# Fitting a nanobody to the strands of SecB

A surface that mixes oily and charged side chains poses an awkward chemical problem. Covering a nonpolar patch is usually favorable, but covering a charge strips away its water, and that cost has to be repaid by a suitable partner. The protein-export chaperone SecB from Staphylococcus presents such a surface, and the binder here is a nanobody of 113 residues. Everything said about binding, structures and outcomes alike, comes from computational prediction rather than measurement.

Target sequence: MGEVRKDIRFNEPYLKNISFNVNNNFNVEKFEGISEIKLEISKGFEKAFDKENDLKGSSLVSIEIEIGGMEEINPFHIKVEVAAIFEWDNFKPNEVDDYLNINAAAILYSYCRPHISYITSASGLPTYILPFYNFTNNKMNN

Starting nanobody: DVQLQASGGGSVQAGGSLRLSCVASQNISRFYVMGWYRQVPGSQRERVALIFRVGTSYAGSVEGRFTISRDNAKNSIYLQMNNLKPEDSAVYYCRAFSRNDYWGQGTQVTVSS

The predicted pose of the binder on its target:
Amino acid sequence: MGEVRKDIRFNEPYLKNISFNVNNNFNVEKFEGISEIKLEISKGFEKAFDKENDLKGSSLVSIEIEIGGMEEINPFHIKVEVAAIFEWDNFKPNEVDDYLNINAAAILYSYCRPHISYITSASGLPTYILPFYNFTNNKMNN
Amino acid sequence: DVQLQASGGGSVQAGGSLRLSCVASQNISRFYVMGWYRQVPGSQRERVALIFRVGTSYAGSVEGRFTISRDNAKNSIYLQMNNLKPEDSAVYYCRAFSRNDYWGQGTQVTVSS
Repeated sequence: MGEVRKDIRFNEPYLKNISFNVNNNFNVEKFEGISEIKLEISKGFEKAFDKENDLKGSSLVSIEIEIGGMEEINPFHIKVEVAAIFEWDNFKPNEVDDYLNINAAAILYSYCRPHISYITSASGLPTYILPFYNFTNNKMNN
Repeated sequence: DVQLQASGGGSVQAGGSLRLSCVASQNISRFYVMGWYRQVPGSQRERVALIFRVGTSYAGSVEGRFTISRDNAKNSIYLQMNNLKPEDSAVYYCRAFSRNDYWGQGTQVTVSS
């Protein structure tokens, strides 16, 4: 285990919600392939700092992933929500914001991957595996 | 399993105070975060106040008026609501998060002008 002087701890990410619907209106002749299925990612966090030491705090972080839909081109519609608690010491507030927006999001996204691959493999359709997503450039310009 | 019992709601005139209580069926030190959310019909449930192991967080609309607190000995959290306004009327839900996300049944708060 590498040694990191900034102390941040998190629990194993927890599956909060999962829904999976096979699309009975799916038209295989209109299907453009697994890589073309729409993927939408939503993330968020709630945080608090120690009253006397703003380098110490905690956050509840969540990610929601939506795949496909009920249009004829989609074989299924999937929603997955995963959450975890992050607790830290010796992190500046702006460093924590970057960590939560980038590192925590990537961690939670990766934990969604096995849930999605398992449930799609059971559908009789090709397994959907979450593609790599780079959270470092996800900042909305507005 | 964990059960959360919320109580303390009621009717009060604007400017008044209420104290909500939430009693957990298990030791609350096991939860990373507990808190209060509220919901009016036709709207999404909104965060009111959270209490983490290290600190608290409040919605801007209630900051300065509401105070969340914890009593580990009684396995309870509380929401002290002062200077209540009609827009604070809602069903208030207690939440606890550890491995799972647990919610109480809610308690109605009604503030009349």

Residues are numbered sequentially along each chain, without any antibody numbering scheme. The site lies mostly on strands of the target, where Y14, A48, L60 and I85 offer nonpolar surface among charged residues such as E46, K47 and E87. In the starting model, the nanobody's CDR1 meets the target's N11 and I85, CDR2 lies along the stretches around A48 and S58, and CDR3 reaches Y14 and L60. Each variant is compared with the baseline, the best design so far, which at first is the starting nanobody.

1. What does S57Q, a longer polar side chain in CDR2, do to the design? It is expected to reduce affinity sharply. The binder's S57 only grazes the target's K47 and A48, yet with glutamine there the model finds no reliable way to dock the nanobody. That leaves no new contacts to inspect, though one plausible reading is that the small serine sits where a longer side chain has no room. The starting design remains the baseline.

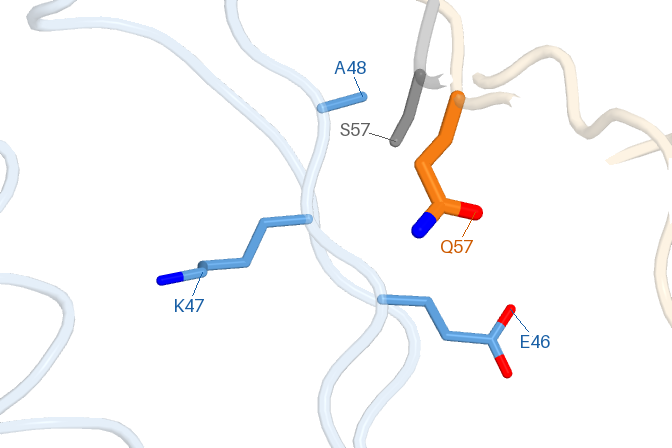
S57Q beside the target's E46, K47 and A48, with the old side chain in gray, the new one in orange and target residues in blue. Only one of the repeated predictions is pictured each time, with dashes for its possible hydrogen bonds; only those that persist from model to model count as bonds in the text.

2. How does R99K, an exchange of one positive residue for another in CDR3, fare? Predicted affinity is essentially unchanged. Arginine makes only glancing contact with the target's Y14, and lysine does the same. In this design the position seems to contribute too little for the difference between a flat guanidinium group and a compact amine to register. The substitution is not kept.

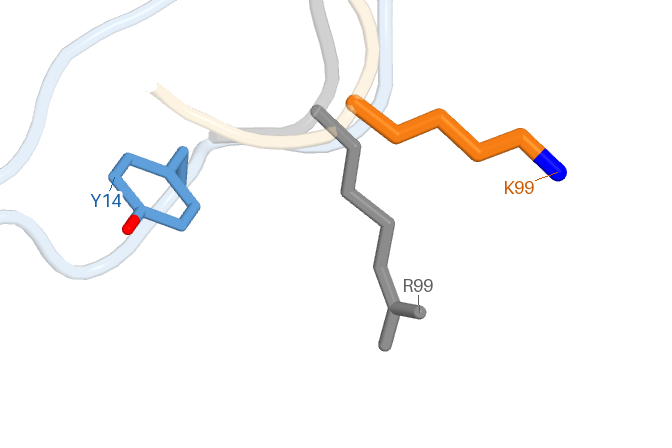
R99K shown with the target's Y14.

3. What happens when F97R trades an aromatic ring in CDR3 for a positive charge? This variant is expected to enhance affinity. Phenylalanine rests against the target's Y14, L60, A83 and I85. Arginine keeps the contact with L60 and forms a salt bridge with E46, although it also comes near the target's positive K16. The neighbors adjust as well: the binder's Y32 now lies against Y14 and hydrogen-bonds to N11, F52 reaches I85 as V33 leaves it, and R95 is no longer close to K16. Arginine probably suits this spot because its hydrocarbon stem can cover a leucine while its tip pairs with a carboxylate, and other aromatic residues take over some of the surface it vacates. F97R becomes the baseline.

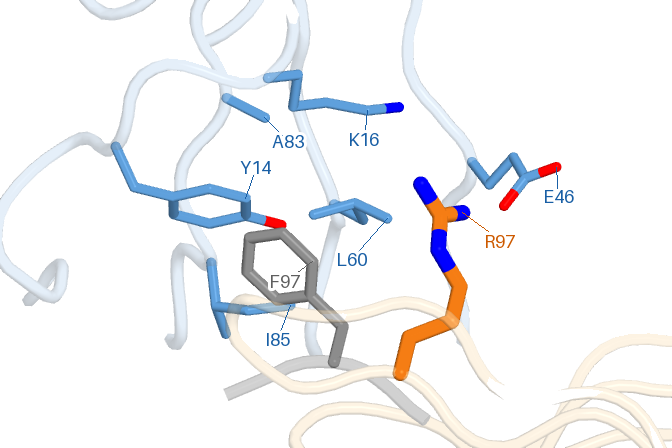
F97R among the target's Y14, K16, E46, L60, A83 and I85.

4. What is the effect of S29F, which places an aromatic ring in CDR1? The prediction is reduced affinity. Neither serine nor phenylalanine makes lasting contact with the target, so the contacts do not explain the loss. An exposed ring might disturb the shape of the loop, but that is conjecture. The baseline keeps S29.

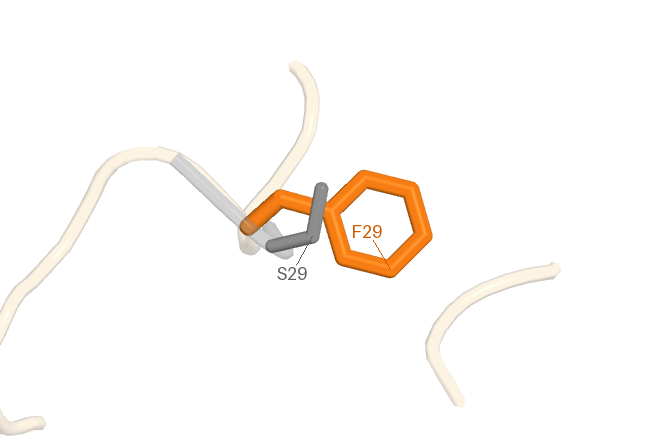
S29F, with no target residue close enough to be drawn.

5. Where does R99G, which removes a CDR3 side chain altogether, leave the design? Affinity is expected to fall. In the current baseline, the binder's R99 lies properly against the target's Y14, and glycine has no persistent contact to offer in its place. The binder's Y32 also loses its contact with Y14 and its hydrogen bond to N11, and L50 leaves E46. New nonpolar contacts, including V33 with the target's I85 and V54 with D50, apparently do not compensate. This suggests that R99 now helps hold the arrangement around Y14, and it stays.

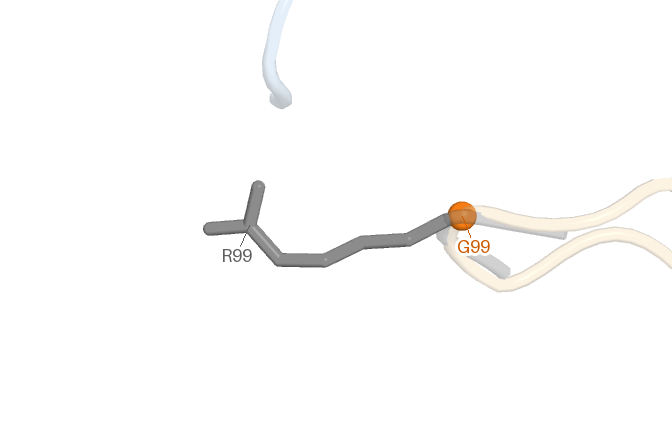
R99G, with the old binder laid onto the new pose and no target residue near enough to draw.

6. How does the interface respond to F52V, a smaller hydrophobic residue in CDR2? A large drop in affinity is expected. The binder's F52 spans the target's A48, S58, S59, L60 and I85, and the valine variant yields no trustworthy bound structure. Valine is nonpolar too, but it is short and branches right beside the backbone, so it probably cannot cover a patch this broad. The substitution is discarded.

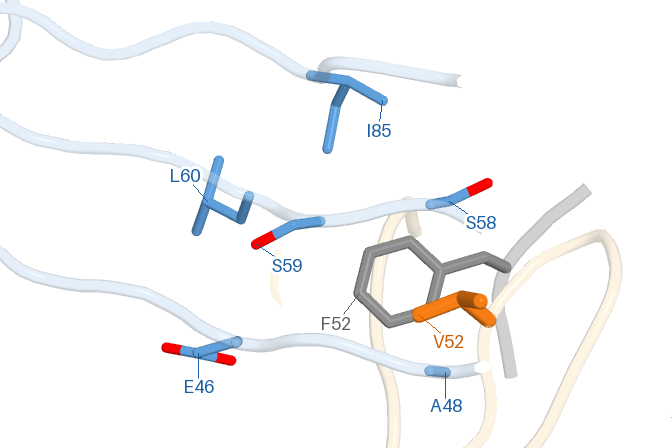
F52V with the target's E46, A48, S58, S59, L60 and I85.

7. And what about F52I, with one more carbon than valine? It is expected to reduce affinity, though less severely. Isoleucine holds on to the target's A48 and S58 but misses S59, L60 and I85. The binder's V33 picks up L60 and R53 settles against E87, while R97 loses L60 and Y32 loses its hydrogen bond to N11. The extra carbon seems enough to preserve a bound pose, without matching the reach of a flat ring. F52 remains in the baseline.

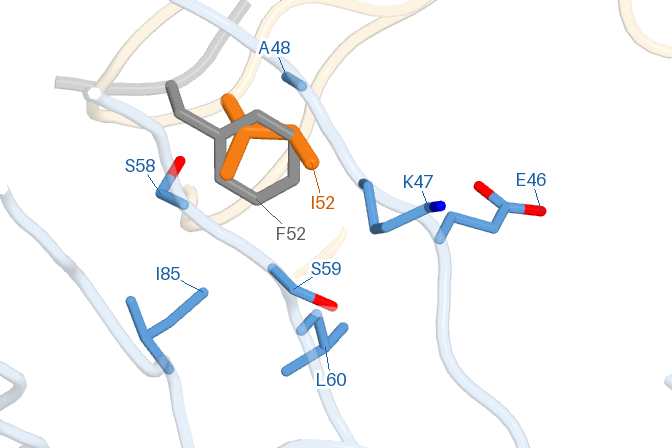
F52I with the target's E46, K47, A48, S58, S59, L60 and I85.

8. What comes of R99V, a short, branched hydrophobe in CDR3? Predicted affinity falls steeply. Where arginine lies against the target's Y14, valine merely brushes it. Elsewhere the binder's S57 loses contact with A48, while Y32 and V54 gain contacts with the target's N11 and D50. Poor reach may be part of the reason, but it cannot be all of it, since glycine reaches even less and costs less. Valine's branching may also constrain the loop unfavorably. The baseline is unchanged.

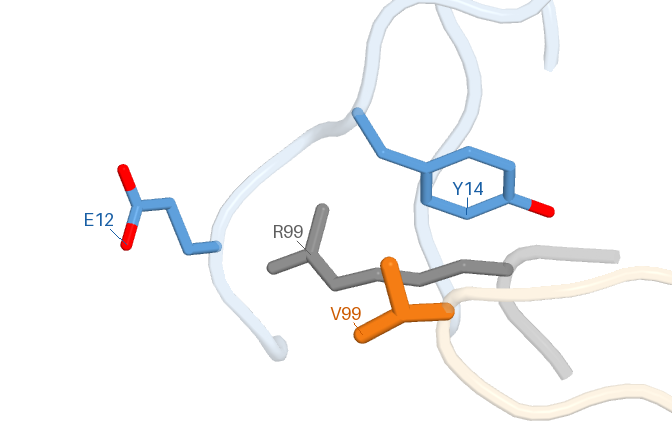
R99V near the target's E12 and Y14.

9. How does R97W, which puts the largest aromatic side chain into CDR3, compare with the baseline? The variant is expected to reduce affinity. Tryptophan covers the target's Y14, L60, A83, A84 and I85, much as the original phenylalanine does, and the binder's N100 gains a hydrogen bond to Y14. However, the salt bridge from position 97 to E46 disappears, Y32 loses Y14 and its hydrogen bond to N11, F52 loses I85, and R95 is again near the target's K16. With both aromatic residues falling short of arginine, the charge pair and the accompanying arrangement of neighbors appear to be worth more than extra nonpolar coverage. R97 is retained.

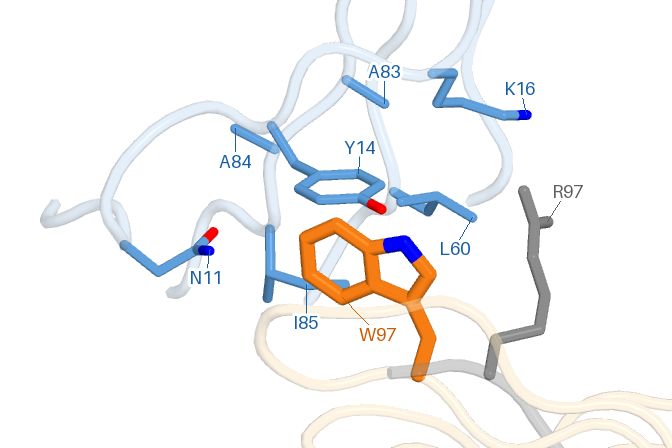
R97W among the target's N11, Y14, K16, L60, A83, A84 and I85.

10. What does the model make of R99I, a larger branched residue in CDR3? Affinity is expected to be greatly reduced. The baseline's contact between R99 and the target's Y14 has no counterpart to examine, because the variant does not settle into a credible complex. Isoleucine shares valine's branch next to the backbone, so the result fits the idea that this shape suits the loop poorly, although the loss of arginine's charge could also matter. It is not adopted.

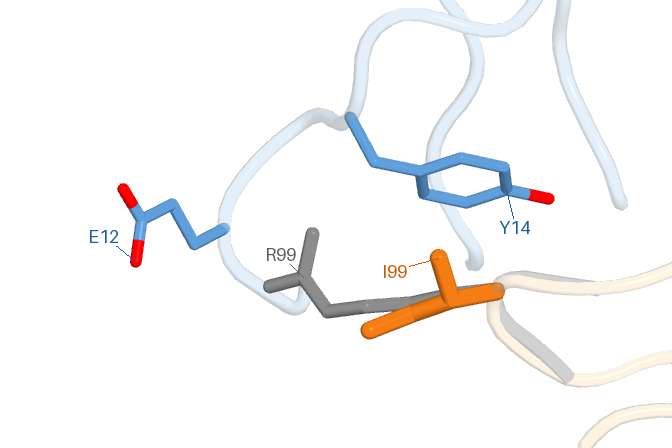
R99I near the target's E12 and Y14, with the variant laid onto the earlier design's pose.

11. What follows from N100G, which removes an amide side chain from CDR3? An enhancement of affinity is expected. Neither the baseline's asparagine nor the glycine touches the target consistently, but the nearby binder residue S98 gains a backbone hydrogen bond to the target's Y14. Glycine can adopt backbone angles that are costly for other residues, so the benefit is probably indirect, through a loop that sits more comfortably. The baseline now carries F97R/N100G.

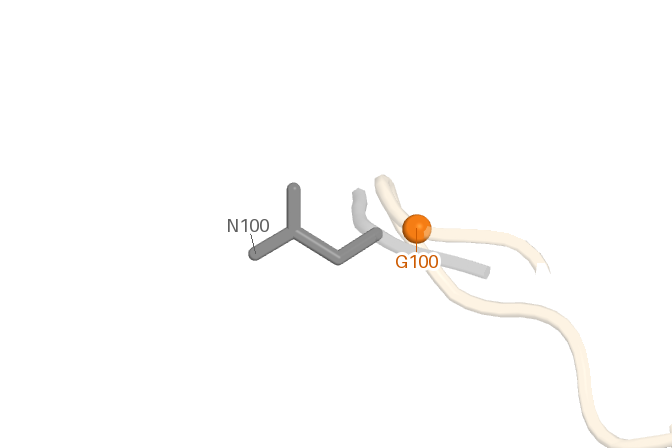
N100G, with no target residue close enough to appear.

12. How does G55S, which adds a small side chain to CDR2, turn out? It is expected to reduce affinity drastically. The binder's G55 skims the target's A48, F49 and D50, and with serine no dependable pose emerges. Close by, the baseline's T56 forms a backbone-to-backbone hydrogen bond with the target's F49. Such a near approach may leave no space for a side chain, or the turn may need glycine's backbone freedom. G55 stays.

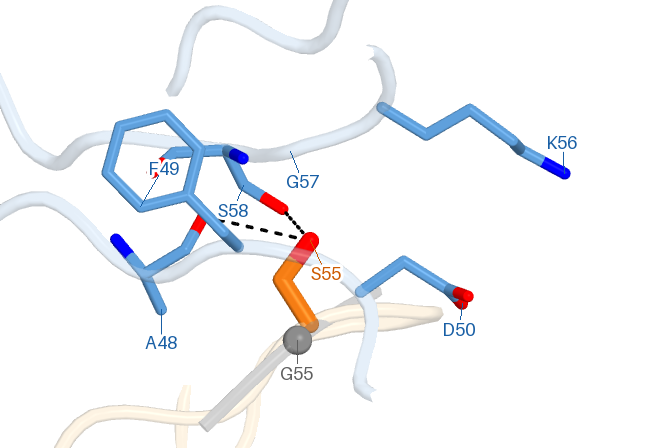
G55S beside the target's A48, F49, D50, K56, G57 and S58.

13. What changes with Y32W, a swap of one aromatic residue for another in CDR1? Affinity is expected to stay about the same. Tryptophan preserves tyrosine's contacts with the target's Y14 and I85 but not its hydrogen bond to N11. The binder's S98 also loses its backbone hydrogen bond to Y14, while F52 gains contact with E46. Either the larger ring and new contact offset those losses, or the hydrogen bonds contribute little individually. The baseline keeps tyrosine.

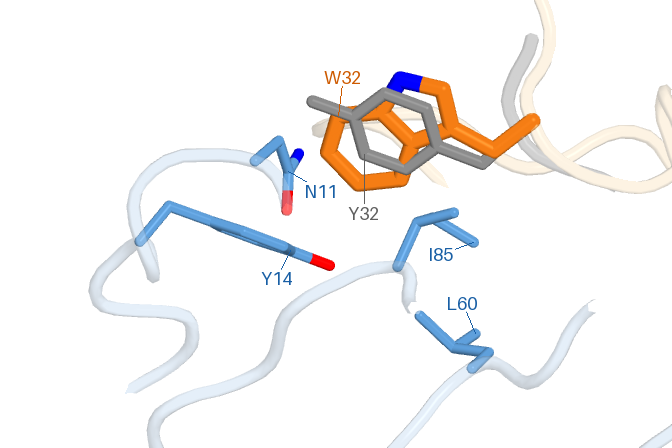
Y32W with the target's N11, Y14, L60 and I85.

14. How does F52L, an aliphatic residue that branches farther from the backbone, perform in CDR2? Lower affinity is predicted. In this baseline, phenylalanine touches the target's A48, S58, S59 and I85, and leucine retains all but I85. As with isoleucine, the binder's V33 takes up L60 while R97 loses it. R97 also comes near the target's K16, and the framework residue R47 gains contact with E46. Every aliphatic replacement tried here falls short, which points to a need for the ring's size and flat shape. F52 is kept.

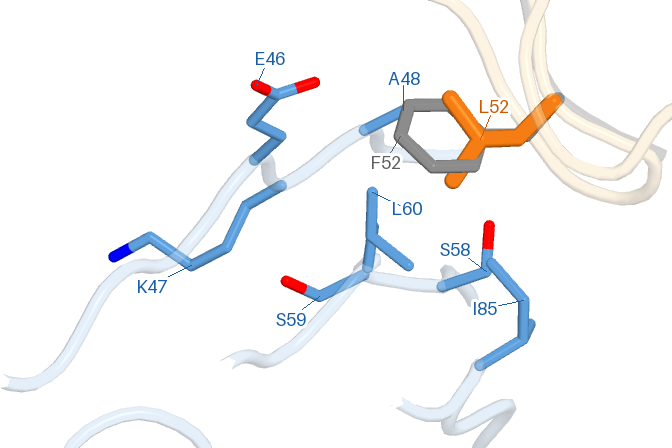
F52L with the target's E46, K47, A48, S58, S59, L60 and I85.

15. What does R99K do in CDR3 when the baseline carries F97R/N100G? This time it is expected to reduce affinity sharply. Arginine lies against the target's Y14, whereas lysine makes no sustained contact. The binder's T56 also loses its backbone hydrogen bond with F49, a loss apparently not offset by F52 gaining L60 or by R53 moving away from the target's positive R9. Lysine keeps the charge, so arginine's flat guanidinium group, which pairs well with aromatic rings, is the likely distinction. A substitution that is neutral when R99 only grazes Y14 can thus be costly once the surrounding loop changes. It is not carried forward.

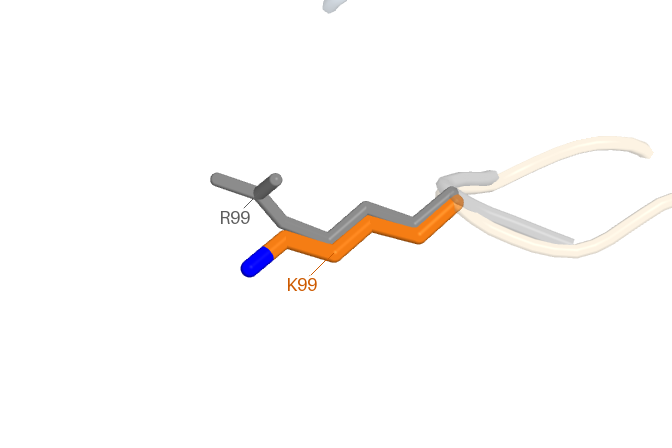
R99K, with the old binder laid onto the new pose and no target residue within drawing range.

The best design overall is F97R/N100G. It is expected to enhance affinity greatly over the starting nanobody, although its modelled interface is only moderately confident.

Final nanobody: DVQLQASGGGSVQAGGSLRLSCVASQNISRFYVMGWYRQVPGSQRERVALIFRVGTSYAGSVEGRFTISRDNAKNSIYLQMNNLKPEDSAVYYCRARSRGDYWGQGTQVTVSS

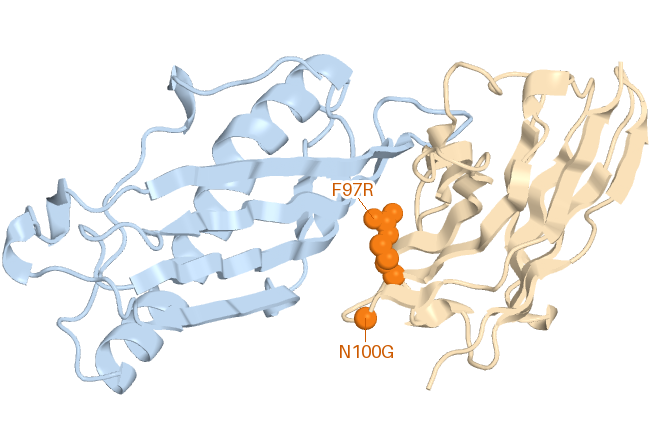
The final complex, with the target in pale blue, the binder in pale orange and the side chains that differ from the start as orange spheres.

For this target, the predictions favor an interface carried by binder positions 52, 97 and 99. Position 52 does best with phenylalanine spread across the target's A48, S58, S59 and I85. Position 97 favors arginine, which pairs with E46 while covering L60, and in the designs carrying it, position 99 favors arginine against Y14. Either tyrosine or tryptophan serves at position 32, over the target's Y14 and I85. The binder's R53 also forms a salt bridge with E87, though no variant tests its value.

Small residues are favored around these anchors: G55 and S57 where CDR2 runs close to the target's backbone, and glycine at position 100 in CDR3. The predictions argue against enlarging positions 55 or 57, putting aliphatic residues at 52, or adding aromatic bulk at 29 or 97. They also argue against replacing R99 in the final design, even with lysine.